Biochemist: The target is cystatin-B from Fasciolidae: MLCGGTTDTRTPDAGEKTKLEKVLREQLESHIGHTPQTVEVIEICTQVVAGTNYFAKVKIGDEDYIHARVFEAMPCHGGGVKVHSVQKNKTAADSLKYF

The starting binder is: GEEEKEEVKERLLREFVASGGSKEEAMREALRKLVREVERRMTERQRRENGRMLEAMARWFERQIRRNVAYMTQGQAERMLVIMVDELFKLLQ

Co-folded model of the target and the binder:
Amino acid sequence: MLCGGTTDTRTPDAGEKTKLEKVLREQLESHIGHTPQTVEVIEICTQVVAGTNYFAKVKIGDEDYIHARVFEAMPCHGGGVKVHSVQKNKTAADSLKYF
Amino acid sequence: GEEEKEEVKERLLREFVASGGSKEEAMREALRKLVREVERRMTERQRRENGRMLEAMARWFERQIRRNVAYMTQGQAERMLVIMVDELFKLLQ
């Protein structure tokens, strides 16, 4: 197994939700090709590596969902947070998976 | 050196696996022990240069433990412990 997998899916805590929604509002347009109507993180799973990969179910409009991969670097690696990639055209029912 | 890091890693993994408490409590204890091991080995210059980073890394890892460990398998938690040792020992370079 090259990736090691993710944790089970959970609701982000308030700090996580604020942090993730901030970077998604700032960076999602370049990944999806338009300004999202809303940005709401519904649930996440994570993978701790040289930082944390977040795999988030994000509502971006009425009946409009994506899955986003966001990387938060450890402090020793700069501590930055970046949208890595996005899977478009998801539904509320689609389960989060590693990508 | 590398031998000391591997010795600490093996000891902390053994103690983590042998713990009777929750994974979260065991990992929090492992982090405390690890931070103490690194602090004892820092020279005065390293503490001046890297002490704040050690504190920041320790707080960052504590948050990851609180947020994630209950949702991890045993293997994932052991992998996280390995990562913690490797990253914190880099502060002694």

Structural biologist: Every structure and binding effect here is a computed prediction, not an experimental measurement.

Biochemist: Should I expect the binder mutation R67I to boost binding?

Structural biologist: No, expect a steep decline. Arg67, on binder helix 3, hydrogen-bonds to the target's Arg10 through backbone and forms salt bridges with Asp13 and Glu16, despite the like charge of nearby Lys19. Isoleucine cannot pair with those acids, and no reliable bound arrangement emerges.

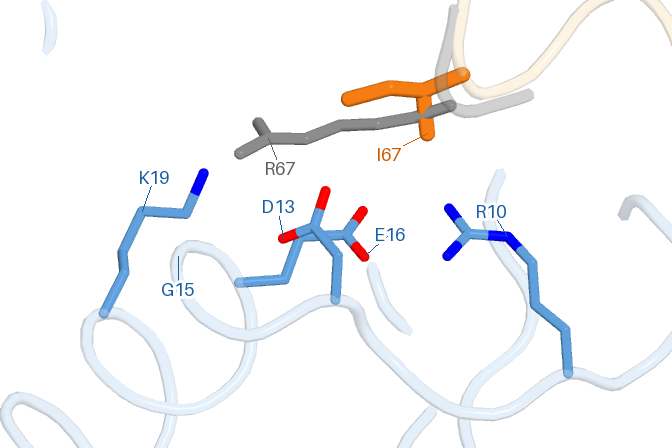
R67I near target Arg10, Asp13 and Glu16, with the old side chain gray, the new one orange and target residues blue. Each close-up shows one of several predicted models, with close polar atoms joined by dashes; the discussion ignores those that don't recur across predictions.

Biochemist: Assess whether R67K damages binding.

Structural biologist: It does; predicted binding suffers. Lysine keeps the links to the target's Arg10 and Asp13, but rests against Glu16 without a salt bridge. Arginine's broader charged head probably serves this acidic patch better.

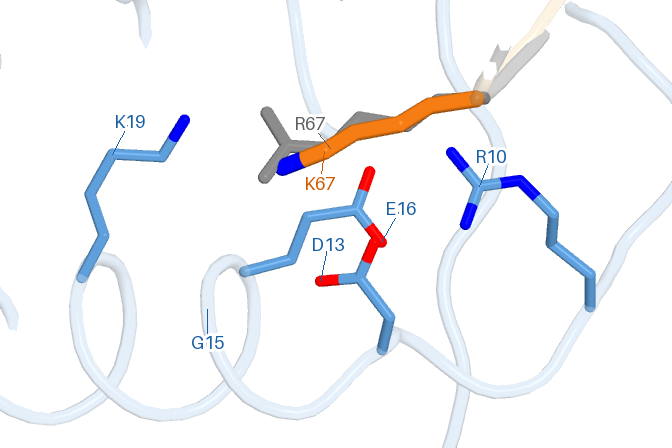
R67K beside target Arg10, Asp13, Glu16 and Lys19.

Biochemist: With N68H, is binding tightened or loosened?

Structural biologist: Seemingly neither, in the prediction. Asn68, on binder helix 3, hydrogen-bonds to the target's Arg10 and Thr46. Histidine preserves those bonds and adds packing against Thr46, Val48, Thr52 and Tyr54. The binder's Arg67 loses its bridge to Glu16, however, which may offset the gain. The starting design remains the incumbent, our best so far.

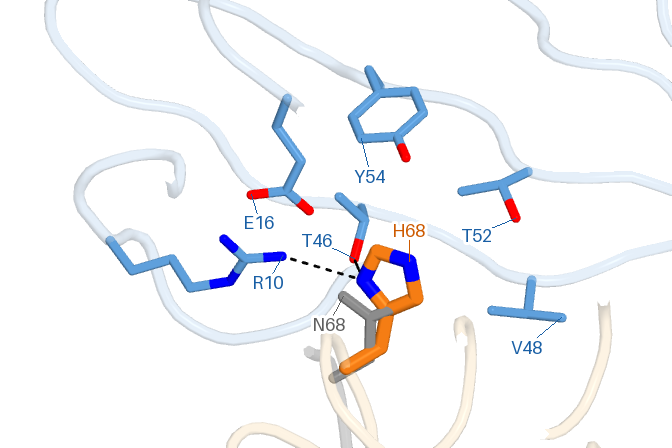
N68H among target Arg10, Thr46, Val48, Thr52 and Tyr54.

Biochemist: Is binding worse or better with N68F?

Structural biologist: Predicted to be far worse, with no convincing placement on the target. Phenylalanine offers a ring, as histidine does, but its side chain cannot hydrogen-bond to the target's Arg10 or Thr46. That suggests polarity matters here.

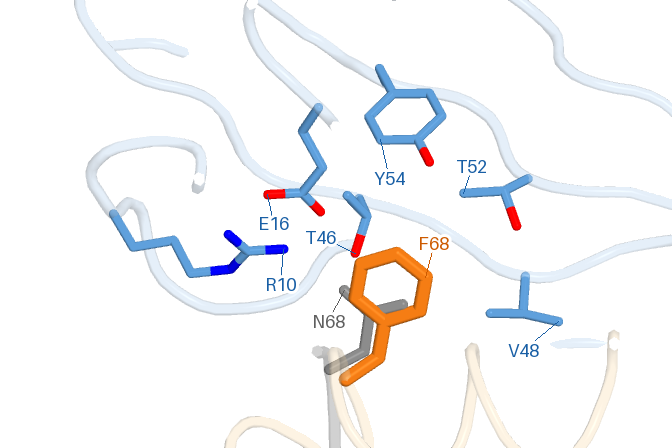
N68F with target Arg10, Thr46, Val48 and Tyr54.

Biochemist: Give a verdict on N68M: tighter, looser or the same?

Structural biologist: Looser, as modelled. Methionine lies against the target's Thr7, Thr46, Gln47 and Val48, while binder Ile83 shifts from Val49 to Val48. Nonpolar contact apparently cannot replace asparagine's hydrogen bonds, so Asn68 stays.

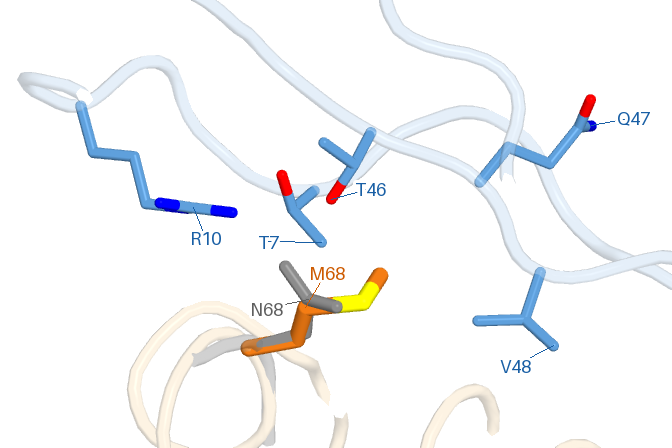
N68M near target Thr7, Thr46, Gln47 and Val48.

Biochemist: Should I expect Q64M to boost binding?

Structural biologist: Yes, a boost is likely. Gln64, on binder helix 3, hydrogen-bonds to Thr52 on a target strand, and methionine nestles against that residue instead. Threonine has a methyl group as well as a hydroxyl, and covering it may be worth more than a bond that water could also supply. Q64M enters the incumbent.

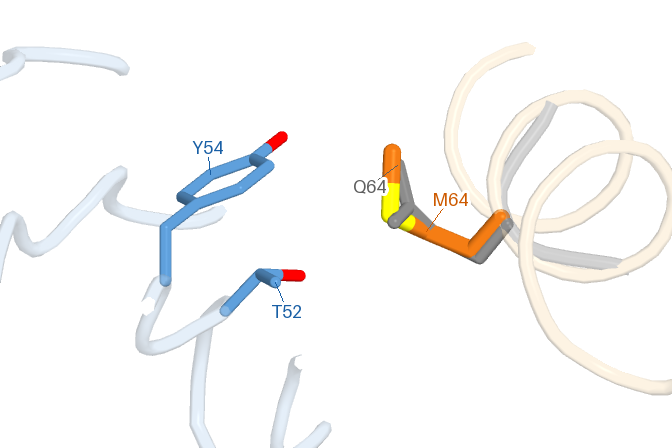
Q64M beside target Thr52 and Tyr54.

Biochemist: With Met64 in place, assess whether R67K damages binding.

Structural biologist: It does; binding is again predicted to suffer. Here both arginine and lysine bond to the target's Arg10, bridge to Asp13 and touch Glu16, so a lost Glu16 bridge cannot be the general explanation. Nearby, binder Arg66 loses its bridge to Asp13, while Arg63 gains one to Glu72 but approaches the positive Lys19. Arginine at 67 may support a better overall arrangement of charges.

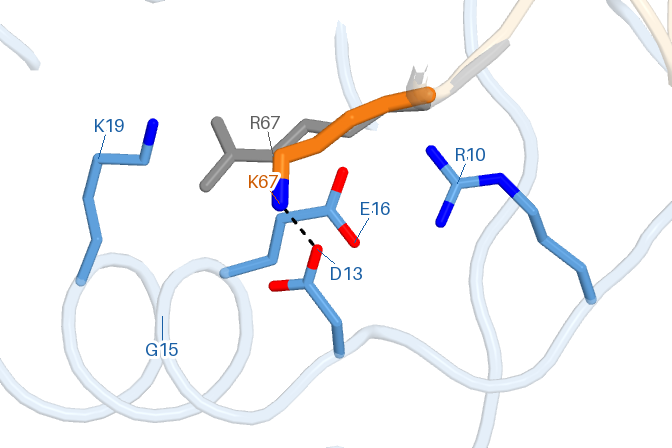
R67K with target Arg10, Asp13, Glu16 and Lys19.

Biochemist: With R79M, is binding tightened or loosened?

Structural biologist: Greatly loosened, by the look of the prediction. Arg79, on binder helix 4, touches Cys3 near the target's amino terminus, and so does methionine. The contacts leave this drop unexplained.

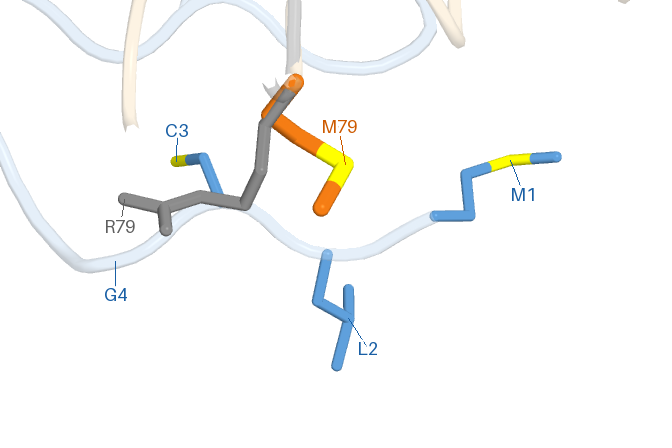
R79M beside target Met1, Leu2, Cys3 and Gly4.

Biochemist: Is binding worse or better with Y71H?

Structural biologist: Neither; it is predicted to be about unchanged. Tyr71, in a binder loop, lies along the target's Thr7, Asp8 and Arg10. Histidine gives up the packing with Thr7 and Asp8 but retains the Arg10 contact and a backbone-to-backbone hydrogen bond with Asp8. Those may be what counts. The incumbent keeps tyrosine.

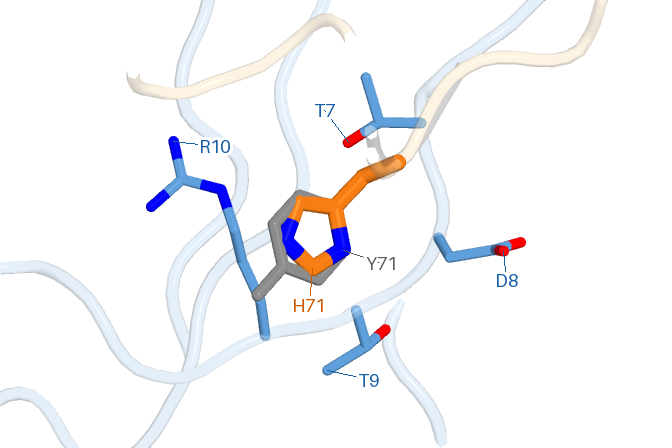
Y71H alongside target Thr7, Asp8 and Arg10.

Biochemist: What is the verdict on W60V: tighter, looser or the same?

Structural biologist: Much looser, as computed. Trp60, on binder helix 3, covers the target's Gly51, Met74 and Pro75 and hydrogen-bonds to Glu72. Valine reaches only Met74 and Pro75. The binder's Met57 also loses Pro75, and Met64 moves from Thr52 to Val48. A small side chain seems unable to span this surface.

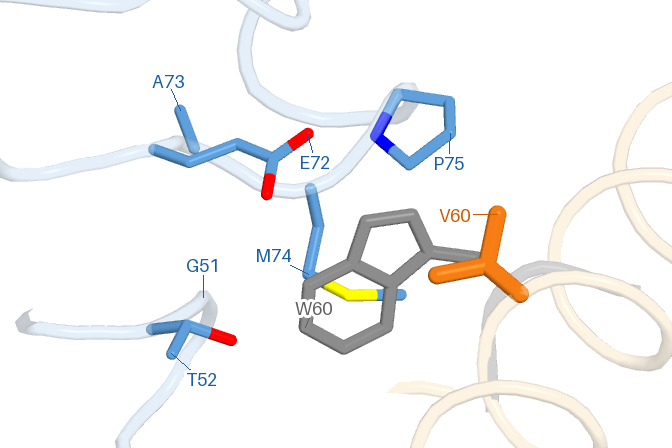
W60V near target Gly51, Glu72, Met74 and Pro75.

Biochemist: Should I expect F61Y to boost binding?

Structural biologist: Yes, a boost is predicted. At this position on binder helix 3, both rings touch the target's Met74, and the added hydroxyl shows no hydrogen bond to the target. The benefit may be indirect: binder Met64 and Asn68 now reach Val48, and Glu87 reaches Ala50. F61Y joins Q64M in the incumbent.

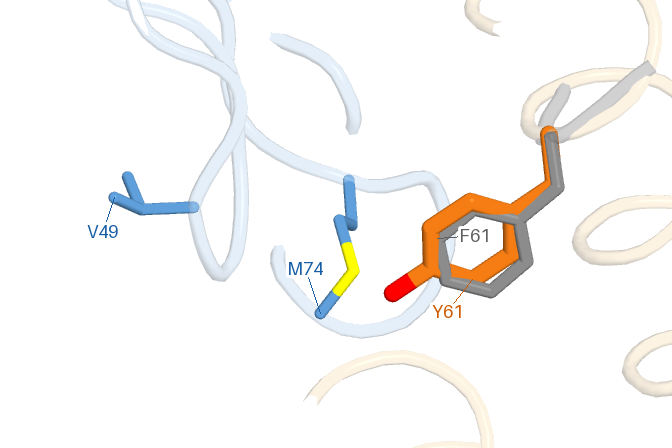
F61Y beside target Val49 and Met74.

Biochemist: Assess whether Y61Q damages binding.

Structural biologist: It does; predicted binding suffers badly. Glutamine leaves the target's Met74 and finds no lasting partner. Binder Trp60 loses its bond to Glu72, Asn68 loses Val48 and Glu87 loses Ala50, though Glu87 gains His77. An aromatic ring at 61 probably helps hold its neighbours in position.

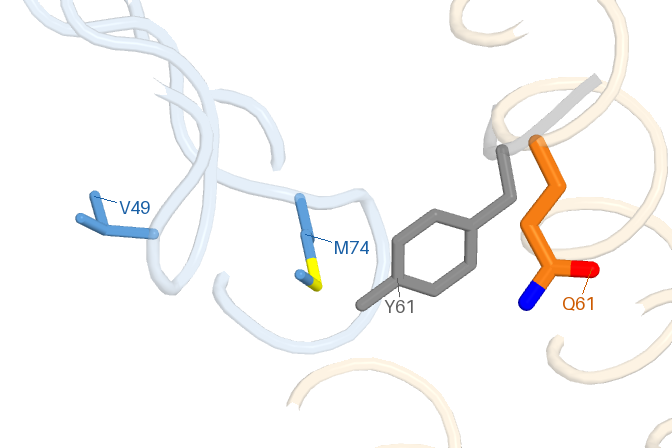
Y61Q near target Val49 and Met74.

Biochemist: With E87W, is binding tightened or loosened?

Structural biologist: Tightened, according to the prediction. Glu87, on binder helix 4, touches the target's Ala50 and Met74. Tryptophan keeps these and extends to Cys76 and His77, although binder Tyr61 loses touch with Met74. A broad ring plausibly suits this largely nonpolar loop surface better than a carboxylate. The incumbent now includes E87W.

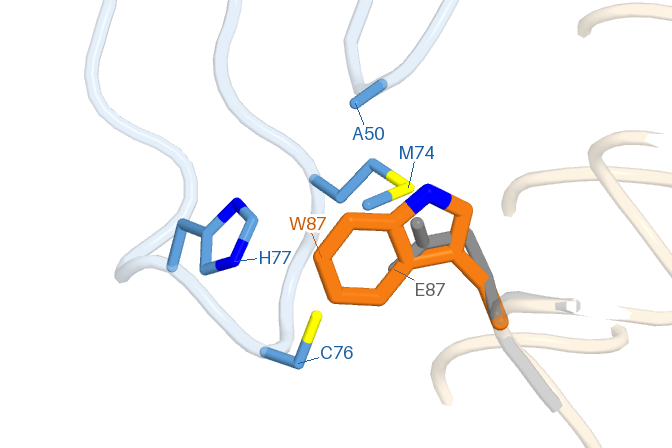
E87W among target Ala50, Met74, Cys76 and His77.

Biochemist: Is binding worse or better with W60Y?

Structural biologist: Neither; the prediction is about level. Tyrosine still covers the target's Gly51, Met74 and Pro75, and trades tryptophan's bond to Glu72 for bonds to Thr52 and the Gly51 backbone. Binder Arg63 picks up a salt bridge to Glu72, while Asn68 loses Val48. A large ring with a polar group appears to suffice, but Trp60 stays.

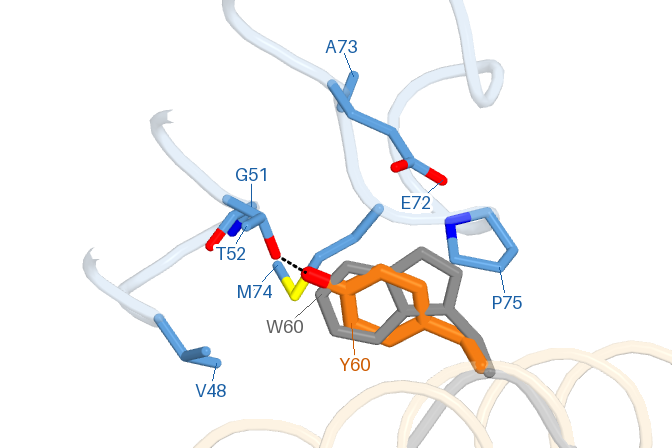
W60Y with target Gly51, Thr52, Glu72, Met74 and Pro75.

Biochemist: Give a verdict on W87L: tighter, looser or the same?

Structural biologist: Looser, as modelled. Leucine holds the target's Ala50 and Met74 but falls short of Cys76 and His77. Binder Tyr61 regains Met74, yet Met57 loses Pro75 and Gln76 loses its bond to the Gly4 backbone. Being hydrophobic seems insufficient without the reach.

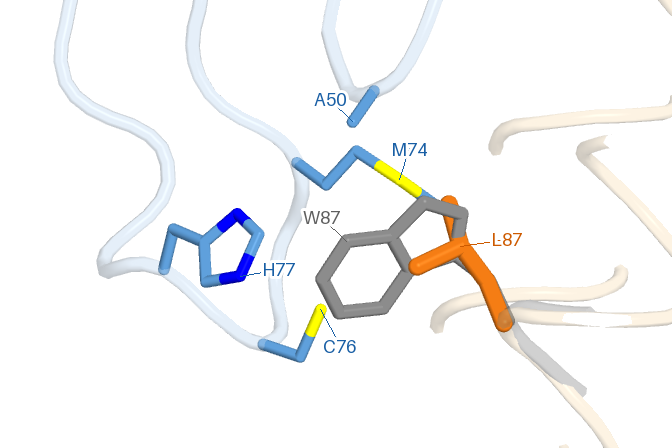
W87L beside target Ala50, Met74, Cys76 and His77.

Biochemist: Should I expect W60H to boost binding?

Structural biologist: No, expect a decline. Histidine touches only the target's Pro75, giving up Gly51, Met74 and the bond to Glu72. Binder Ala56 also loses Pro75, and Met64 loses Val48. This ring is probably too small to do what tryptophan and tyrosine do.

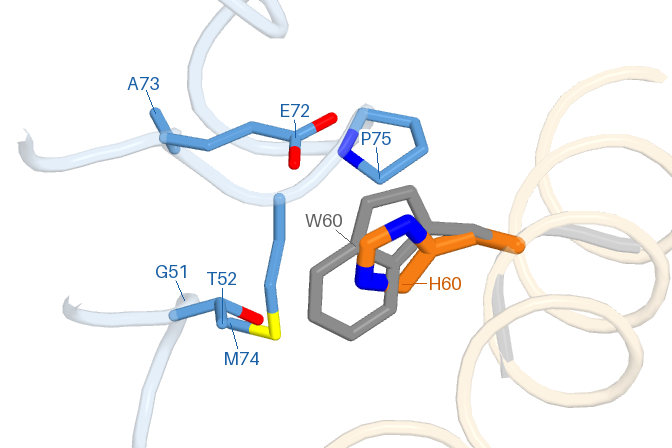
W60H near target Gly51, Glu72, Met74 and Pro75.

Biochemist: Assess whether N68S damages binding.

Structural biologist: It does; predicted binding falls sharply. The shorter serine still hydrogen-bonds to the target's Thr46 but loses Arg10 and Val48. Binder Tyr71 also loses its packing with Asp8, and Gln76 its bond to Gly4. Of the residues tried here, only asparagine and histidine connect Arg10 with Thr46, which is probably this position's job.

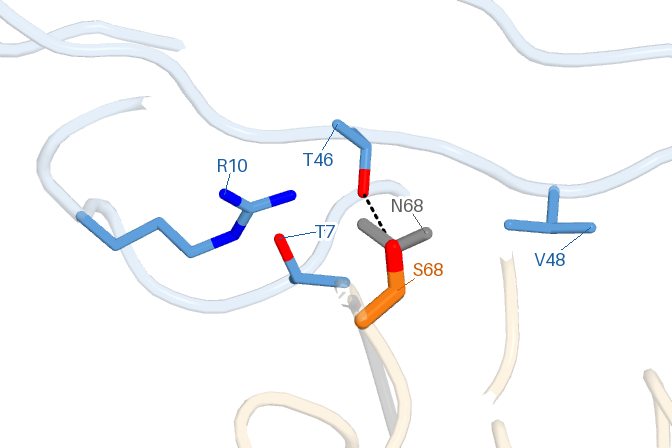
N68S with target Thr7, Arg10, Thr46 and Val48.

Biochemist: With W87Y, is binding tightened or loosened?

Structural biologist: Seemingly neither, as computed. Tyrosine covers the target's Ala50, Met74, Cys76 and His77 just as tryptophan does, and binder Tyr61 touches Met74 again. Either large aromatic appears to span the patch. The incumbent retains Trp87.

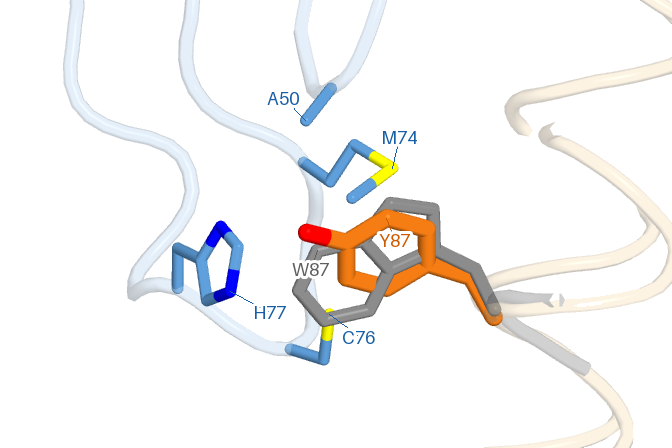
W87Y among target Ala50, Met74, Cys76 and His77.

Biochemist: Is binding worse or better with M57R?

Structural biologist: Far worse, in the prediction. Met57, on binder helix 3, lies against the target's Met74, Pro75 and Cys76. Arginine keeps Met74 and hydrogen-bonds to the Pro75 backbone, but gives up the packing with Pro75 and Cys76. Binder Trp87 loses Cys76 too, and Tyr61's new contacts with Met74 and the Val49 backbone do not compensate. A charge is probably costly on this nonpolar loop.

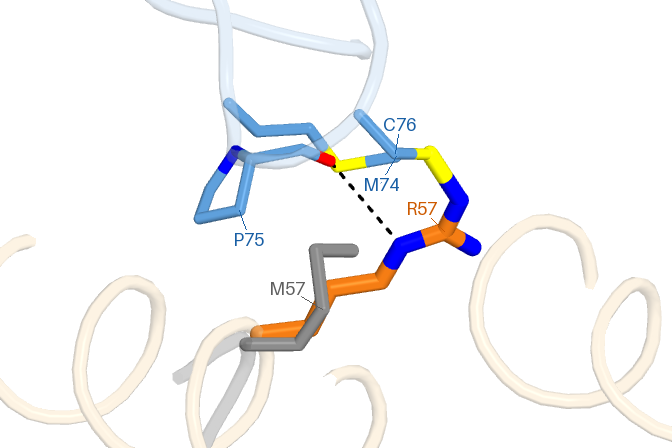
M57R beside target Met74, Pro75 and Cys76.

Biochemist: Which design comes out best overall?

Structural biologist: The one carrying F61Y/Q64M/E87W, which is predicted to bind far better than the start and has a confidently modelled interface: GEEEKEEVKERLLREFVASGGSKEEAMREALRKLVREVERRMTERQRRENGRMLEAMARWYERMIRRNVAYMTQGQAERMLVIMVDWLFKLLQ

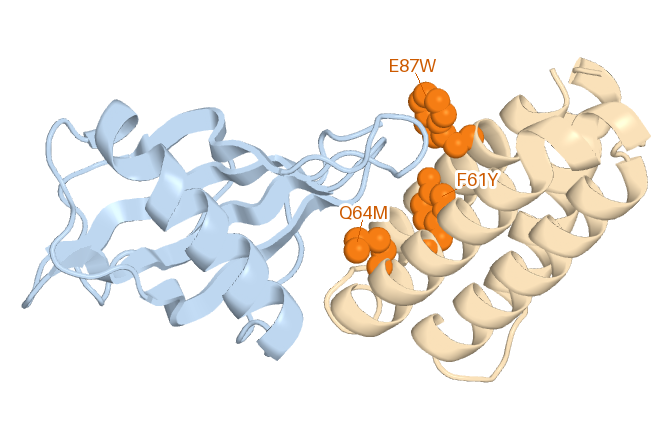
The final complex, with the target pale blue, the binder pale orange and side chains that differ from the start as orange spheres.

Biochemist: What does this target want from a binder?

Structural biologist: The predictions favor broad, uncharged coverage of the target's Met74 to His77 loop and the neighbouring Val48 to Thr52 stretch. On the binder, that means methionine at 57 and 64, and tryptophan or tyrosine at 60 and 87. Tyrosine is preferred at 61, though it makes no direct target contact in the final design. Binder Met53, Ala56, Met72, Met80 and Ile83 add packing but are untested.

Around the target's Arg10, Asp13, Glu16 and Thr46, the predictions favor specific polar partners: arginine at binder position 67, and asparagine or histidine at 68. Position 71 bonds through its backbone and accepts tyrosine or histidine. Arg79 is worth keeping, for reasons that remain unclear.

They argue against smaller side chains at 60 or 87, arginine at 57, glutamine at 61, lysine or isoleucine at 67, and anything at 68 that cannot hydrogen-bond to both of the target's partners, Arg10 and Thr46.